The binder covers the face of a β-sheet on a DUF1876 domain-containing protein, where histidines and other polar side chains lie among hydrophobic ones. It is a helical minibinder of 94 residues.

Target sequence: MSTVHTWHVTLNVFDHEDGTAAHAVLTTGDGTVEGHGHARRNPHDLEVPEIGDEVAAARALHDLGVELLKLASRDIAAVQKQDVRLQR

Starting binder: SYLRALESLVREASEDLARTESGREFKPFVSGLSLREKARAVAVAIIQAARQPGARSAYERFALAIIAGVEDPEARRELVRLAREELERYERSQ

This is the structural model for those sequences.
Amino acid sequence: MSTVHTWHVTLNVFDHEDGTAAHAVLTTGDGTVEGHGHARRNPHDLEVPEIGDEVAAARALHDLGVELLKLASRDIAAVQKQDVRLQR
Amino acid sequence: SYLRALESLVREASEDLARTESGREFKPFVSGLSLREKARAVAVAIIQAARQPGARSAYERFALAIIAGVEDPEARRELVRLAREELERYERSQ
Repeated sequence: MSTVHTWHVTLNVFDHEDGTAAHAVLTTGDGTVEGHGHARRNPHDLEVPEIGDEVAAARALHDLGVELLKLASRDIAAVQKQDVRLQR
Repeated sequence: SYLRALESLVREASEDLARTESGREFKPFVSGLSLREKARAVAVAIIQAARQPGARSAYERFALAIIAGVEDPEARRELVRLAREELERYERSQ
């Protein structure tokens, strides 16, 4: 039987006239991983105010994914060092 | 309480000299927010830290970075005042 792990990501999006900032936090059973993103609004670009939220949020999630991969790479390296020692 | 958490973060921002690596790009991204928007972000972070104990440090670092990024003392006092208002409003709605 396989095990299902459910993780939660909380996204907070802070929108204002000059742009949007987003903060993403992934919570696992063992800790947290963060990401952040932003989108600036050009003063002459009045047509798509909602897109700033989506862009900032997407960038925060992408940044979170990069940080998560960095964590995974460190964990893989640590396990490989331990496995080499134990095989002796 | 939320207000005690706010006071603690304000004290830490004053003492720590704001050297905390609060996320690689948080400071640049929030610098464009008005003081009221920054205060709302601080309040949101304090609330999330209480609601998600496993993520408390991540949210506290986020709030700290915002507070520490407002270096002008008068602006920082106004930020804190606005954040207190946001937290009090949230508490009344609970």

None of these binders was made or assayed, so every structure and binding effect is a prediction. Each mutant is built from and compared with the reference, the best design so far, beginning with the starting binder.

## Mutant 1: F26H

Q: Is F26H affinity-enhancing, affinity-reducing or affinity-neutral?

A: Strongly affinity-reducing, by prediction. The binder's Phe26, in helix 3, rests against the target's His23, and with histidine there the binder cannot be placed reliably. A more polar ring may suit this spot poorly. Phe26 stays.

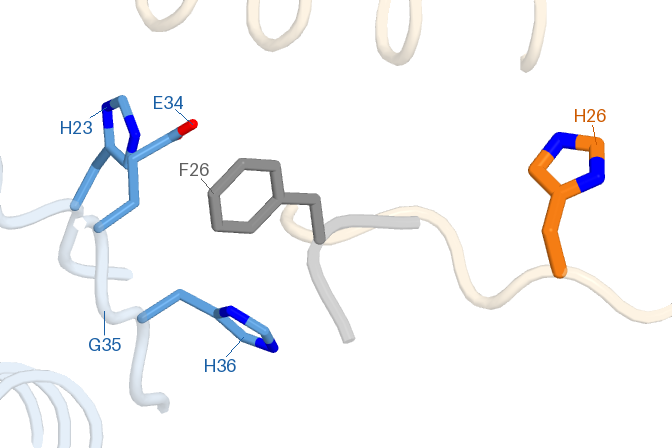
F26H laid onto the reference's pose, with the old side chain gray, the new one orange and target residues, including His23 and His36, blue. Only one of the repeated predictions is pictured each time, with dashes for its possible hydrogen bonds; the description keeps to bonds found in a majority of the models.

## Mutant 2: E25Q and Q48H

Q: What do E25Q and Q48H do to binding?

A: They greatly weaken predicted binding. The binder's Glu25, in helix 3, lies against the target's His36 and shares a backbone hydrogen bond with it, while Gln48, in helix 4, grazes the target's Thr10 and Asn12. No dependable complex emerges, and neither replacement can be blamed alone. Both are dropped.

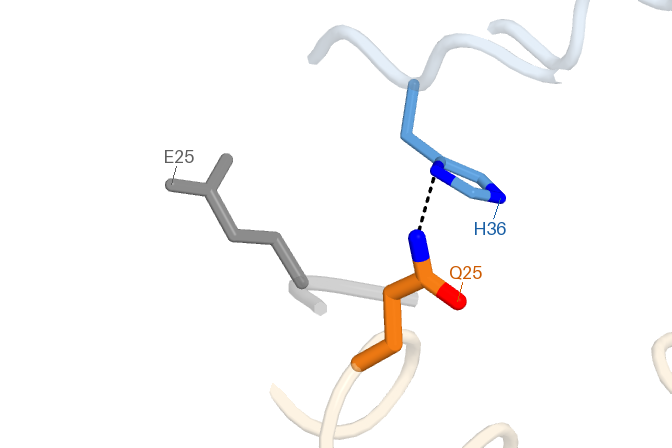
E25Q beside the target's His36.

## Mutant 3: Y59W

Q: How is binding affected by Y59W?

A: Very negatively, in the prediction. The binder's Tyr59, in helix 5, sits on the target's His23 and Val25. Tryptophan leaves the binding arrangement uncertain, perhaps because its larger ring system does not fit there. Tyr59 is kept.

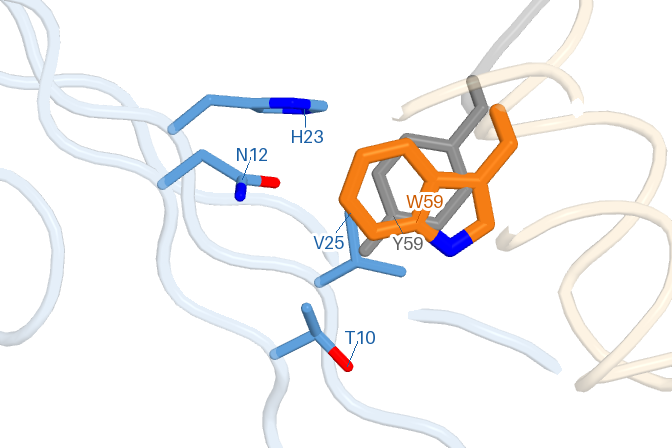
Y59W with the target's Thr10, Asn12, His23 and Val25.

## Mutant 4: L33F

Q: What does L33F do to the interaction with the target?

A: It is predicted to tighten it. Leu33, in a binder loop, touches only the target's His16, whereas phenylalanine also reaches the target's Phe14 and Ala21. Covering more hydrophobic surface probably outweighs a lost contact between the binder's Phe29 and the target's Gly37. This mutant becomes the reference.

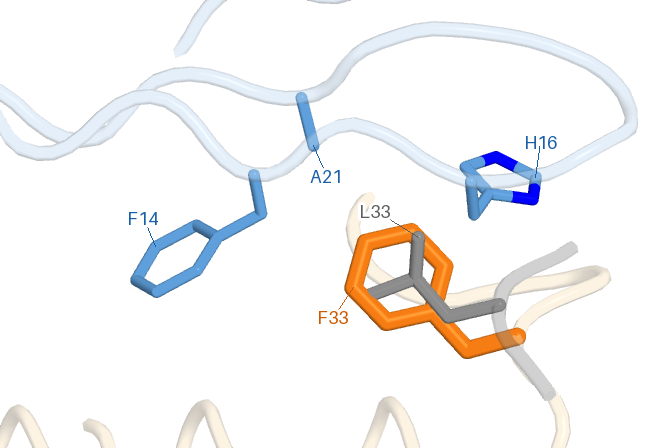
L33F with the target's Phe14, His16 and Ala21.

## Mutant 5: A58L and R61L

Q: Do A58L and R61L make this a weaker binder?

A: Yes, much weaker, as modelled. In binder helix 5, Ala58 and Arg61 both meet the target's Glu34, the arginine through a salt bridge. The mutant finds no convincing placement. Leucine cannot pair with a carboxylate, though added bulk at position 58 could also be responsible. Neither replacement is kept.

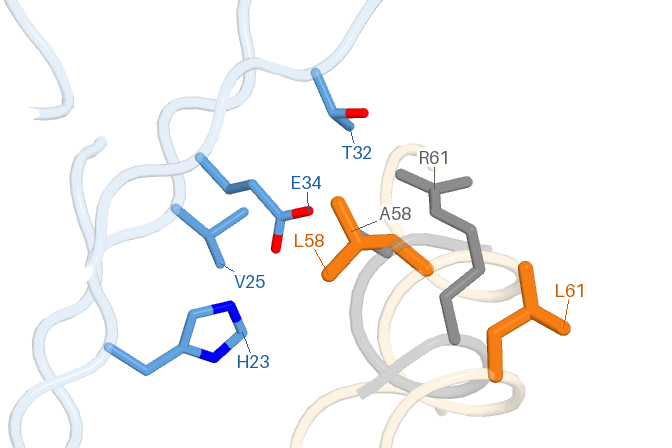
A58L and R61L near the target's His23, Val25, Thr32 and Glu34.

## Mutant 6: V44L

Q: If we make V44L, do we lose affinity?

A: Yes, predicted affinity falls. At this position in binder helix 4, valine and leucine both contact the target's Asn12 and Phe14, so the contacts do not explain the loss. There may be little room for a longer side chain. The reference is unchanged.

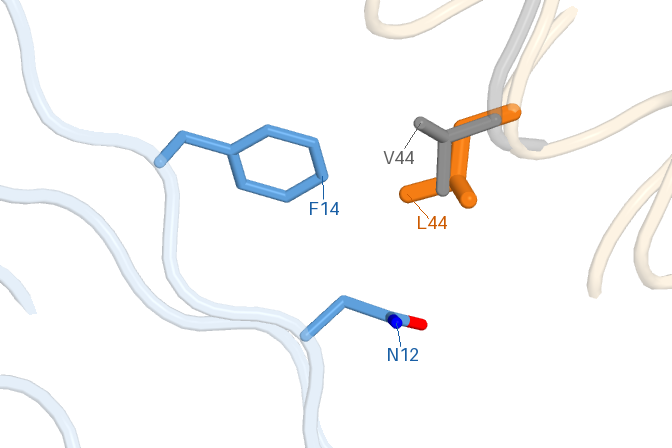
V44L beside the target's Asn12 and Phe14.

## Mutant 7: E37A and Q52N

Q: Is E37A with Q52N affinity-enhancing, affinity-reducing or affinity-neutral?

A: The pair is computed to be sharply affinity-reducing. The binder's Glu37, in helix 4, leans on the target's His16, and the binder's Gln52, in a loop, hydrogen-bonds to the target's Thr10. The mutant has no well-defined bound position. Either shorter side chain might fail to reach its partner, and both are discarded.

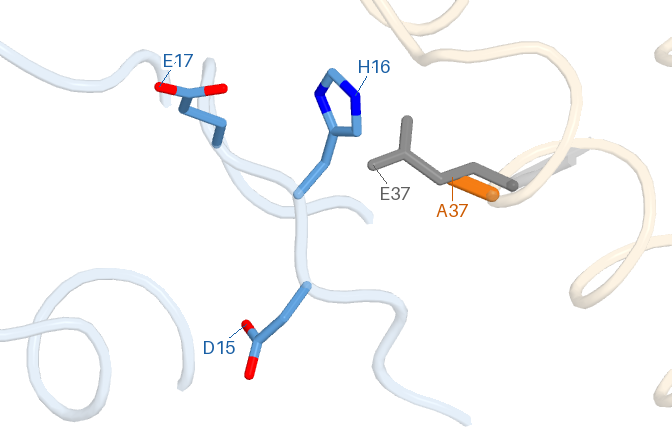
E37A near the target's Asp15, His16 and Glu17.

## Mutant 8: Q48H

Q: What does Q48H alone do to binding?

A: It weakens modelled binding greatly. The binder's Gln48 only skims the target's Thr10 and Asn12. Histidine forms a hydrogen bond to Asn12, but the binder's Val44 loses its contact with that same residue. The new bond may come at the expense of packing, although this hardly explains so large a loss. Gln48 stays.

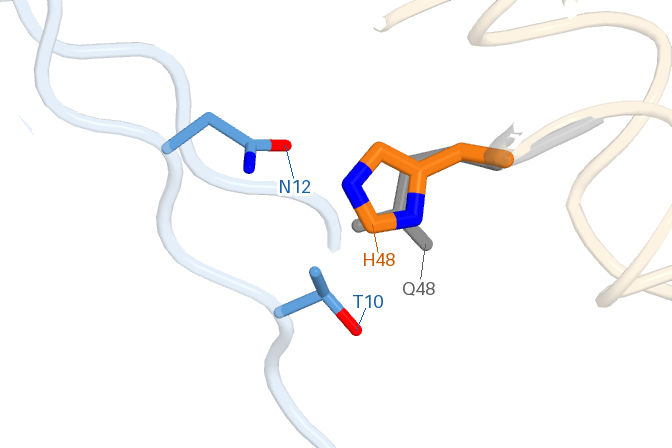
Q48H beside the target's Thr10 and Asn12.

## Mutant 9: A55L

Q: How is binding affected by A55L?

A: Negatively, with a large predicted loss. Ala55, in a binder loop, just brushes the target's Val25, Thr27 and Thr32. With leucine, no reliable complex appears, which suggests that a light contact need not mean spare room. Ala55 is retained.

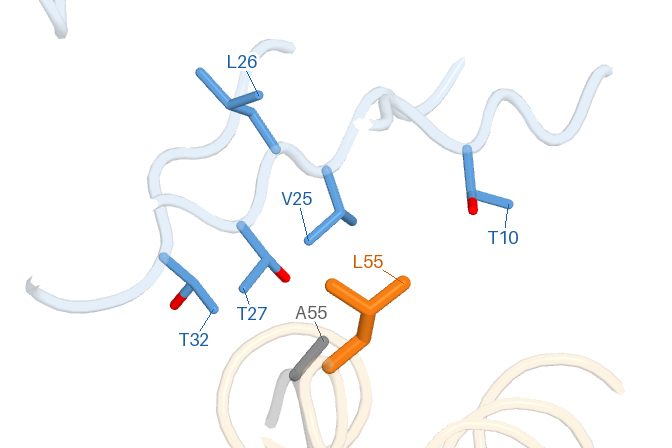
A55L near the target's Val25, Thr27 and Thr32.

## Mutant 10: F29T and F33L

Q: What do F29T and F33L do to the interaction?

A: They are expected to loosen it greatly. The binder's Phe29, in helix 3, spans the target's Phe14, Ala21, Ala22, His23 and His36, while threonine scarcely reaches His36 and His38. Returning binder position 33 to leucine gives up the target's Phe14 and Ala21, leaving His16. Both lost rings probably matter, and the reference keeps them.

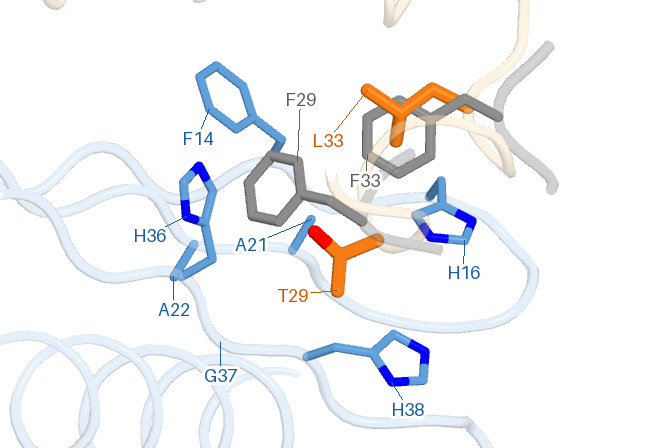
F29T and F33L with target residues including Phe14, His16, Ala21 and His36.

## Mutant 11: F29I and V44F

Q: Do F29I and V44F make this a weaker binder?

A: Yes, far weaker, by prediction. The binder loses the broadly packed ring of Phe29 and gains bulk where its Val44 meets the target's Asn12 and Phe14. Either change could explain why it no longer settles clearly on the target. Neither is carried forward.

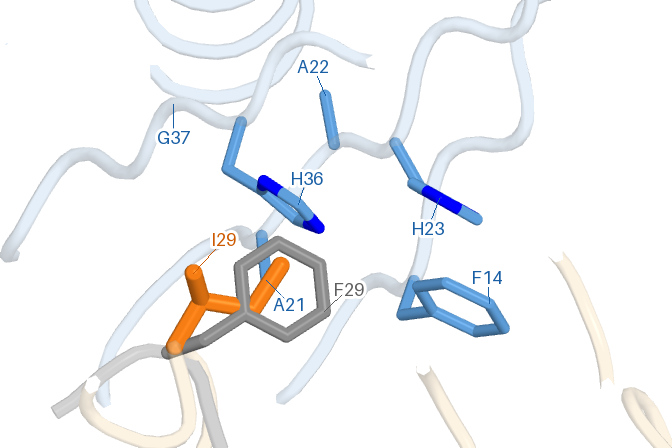
F29I with target residues including Phe14, Ala21, His23 and His36.

## Mutant 12: F33W and F62I

Q: If we make F33W and F62I, do we lose affinity?

A: Yes, computed affinity falls steeply. The binder's Phe33 covers the target's Phe14, His16 and Ala21, and Phe62, in binder helix 5, covers the target's Phe14 and His23. The mutant's placement is uncertain. Tryptophan may be too large, or isoleucine a poor substitute for a flat ring. Both phenylalanines stay.

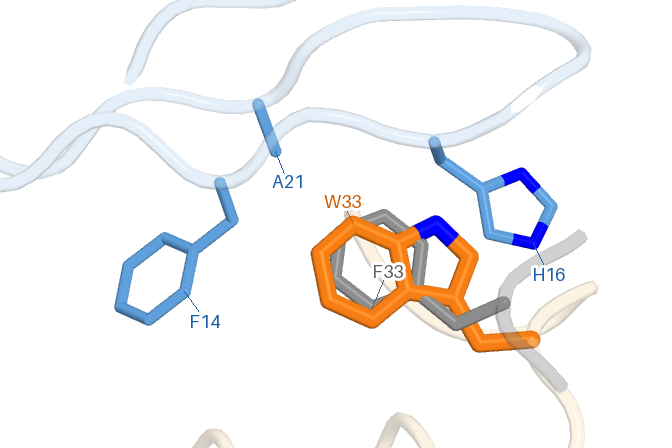
F33W with the target's Phe14, His16 and Ala21.

## Mutant 13: E25R and P28R

Q: Is E25R with P28R affinity-enhancing, affinity-reducing or affinity-neutral?

A: Affinity-enhancing, as predicted. In the reference, neither of these helix 3 positions contacts the target steadily. Afterwards the binder's Arg25 only grazes the target's His38, and Arg28 still lacks a steady partner. Elsewhere, the binder's Leu17 and Phe26 gain contacts with the target's His36 and Ala21 respectively, and its Ser22 hydrogen-bonds to the target's Asp63, while the binder's Phe29 and Phe33 shed some packing.

Added positive charge may suit the acidic target, or removing proline may let the helix adjust, but the two replacements cannot be judged separately. Both enter the reference.

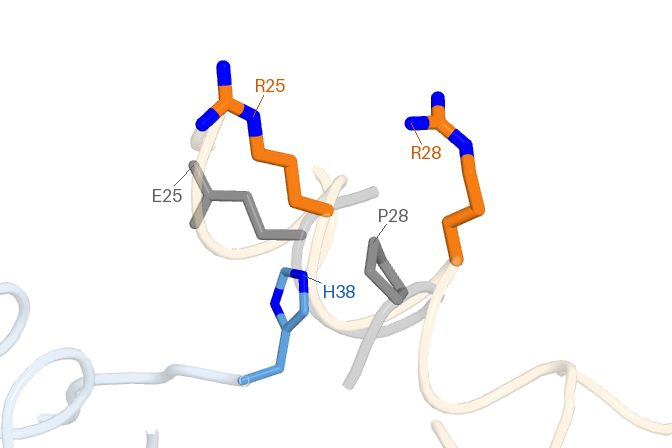
E25R and P28R near the target's His38, with the old binder laid onto the new pose.

## Mutant 14: T20Y and A58R

Q: What do T20Y and A58R do to binding?

A: They severely weaken predicted binding. Thr20, in a binder loop, lightly touches the target's Glu67 and Lys70, and the binder's Ala58 sits against the target's Glu34. No trustworthy complex results, possibly because one or both larger side chains crowd the interface. The reference stands.

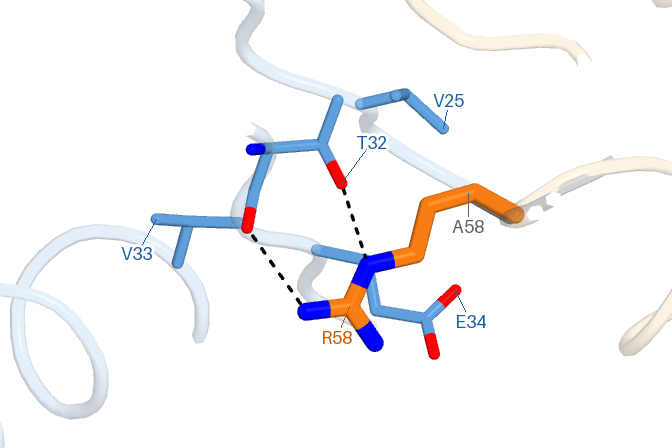
A58R near the target's Val25, Thr32 and Glu34.

## Mutant 15: T20I and F33L

Q: How is binding affected by T20I and F33L?

A: Very negatively, as modelled. Isoleucine removes a hydroxyl near the target's Glu67 and Lys70, and leucine removes the ring lying on the target's Phe14 and His16. The bound arrangement becomes unclear. Mutant 4 suggests that losing the ring contributes, while the share of T20I is unknown. Both are dropped.

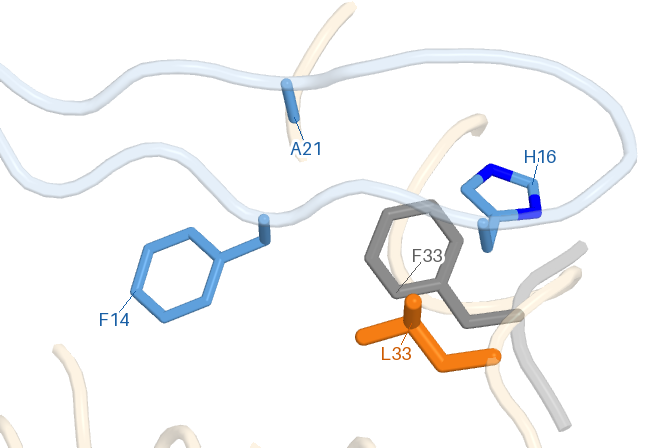
F33L with the target's Phe14, His16 and Ala21.

## Mutant 16: V44H and F62S

Q: What do V44H and F62S do to the interaction?

A: They loosen it greatly in the prediction. The binder's Val44 and Phe62 both touch the target's Phe14, along with its Asn12 and His23 respectively. The mutant cannot be positioned with confidence, plausibly because polar side chains cover that hydrophobic ring poorly. Neither replacement is kept.

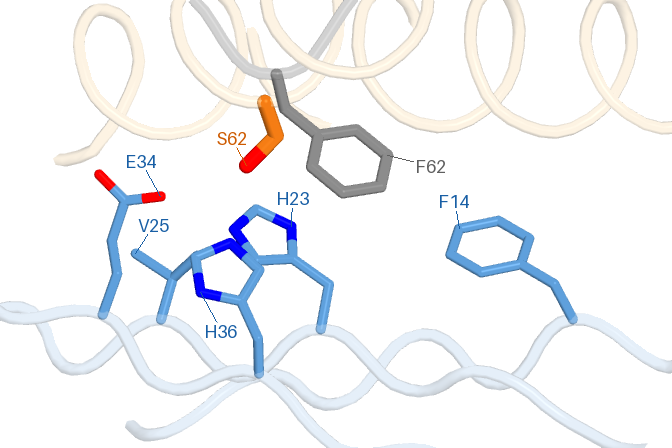
F62S laid onto the reference's pose, near target residues including Phe14, His23 and Val25.

## Mutant 17: F26V and V44A

Q: Do F26V and V44A make this a weaker binder?

A: No, a stronger one is predicted. The binder's Phe26 lies on the target's Ala21, His36 and Gly37, whereas valine only brushes His36. The binder's Ala44 keeps valine's contact with the target's Phe14 but not with Asn12.

Meanwhile, the binder's Arg25 forms salt bridges with the target's Asp63 and Glu67, and the binder's Phe29 gains the target's Phe14. Contacts lost include those that the binder's Leu17 and Ser22 gained in mutant 13. Smaller side chains may let the binder reseat itself, though neither replacement can take the credit alone. This mutant becomes the reference.

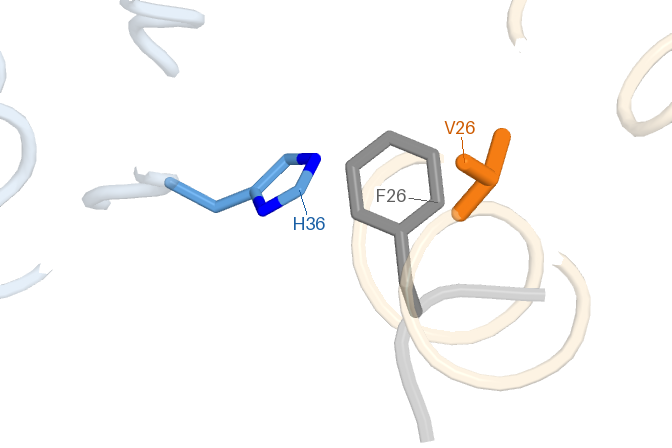
F26V beside the target's His36, with the old binder laid onto the new pose.

## What this target wants

The best design overall is mutant 17, which carries E25R, F26V, P28R, L33F and V44A and is predicted to bind far better than the starting binder.

Its sequence: SYLRALESLVREASEDLARTESGRRVKRFVSGFSLREKARAVAAAIIQAARQPGARSAYERFALAIIAGVEDPEARRELVRLAREELERYERSQ

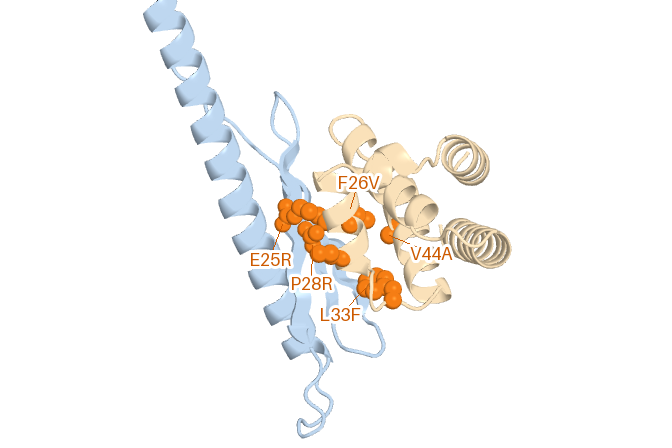
The whole final complex, with the target pale blue, the binder pale orange and side chains that differ from the start as orange spheres.

The predictions favor aromatic cover for the sheet around the target's Phe14, Ala21 and His23. The binder's Phe29 spreads most widely and adds a backbone hydrogen bond with the target's His38. Phenylalanine outperforms leucine at binder position 33, while the binder's Tyr59 and Phe62 both meet the target's His23.

Around this patch, the favored design supplies polar partners. The binder's Arg25 pairs with the target's helical Asp63 and Glu67, and its Arg61 with the target's Glu34. The binder's Gln52 and Glu37 hydrogen-bond to the target's Thr10 and Glu17 backbone respectively. Small side chains appear to suit close approaches, with alanine at binder positions 41, 44, 55 and 58, and valine at 26 when paired with Ala44.

The predictions argue against leucine at binder positions 44 and 55, histidine at 26 and 48, and tryptophan at 59. They also discourage removing the rings at 29 and 62, enlarging 20, 33 or 58, and shortening the polar side chains at 37, 52 and 61, although that evidence comes only from paired replacements.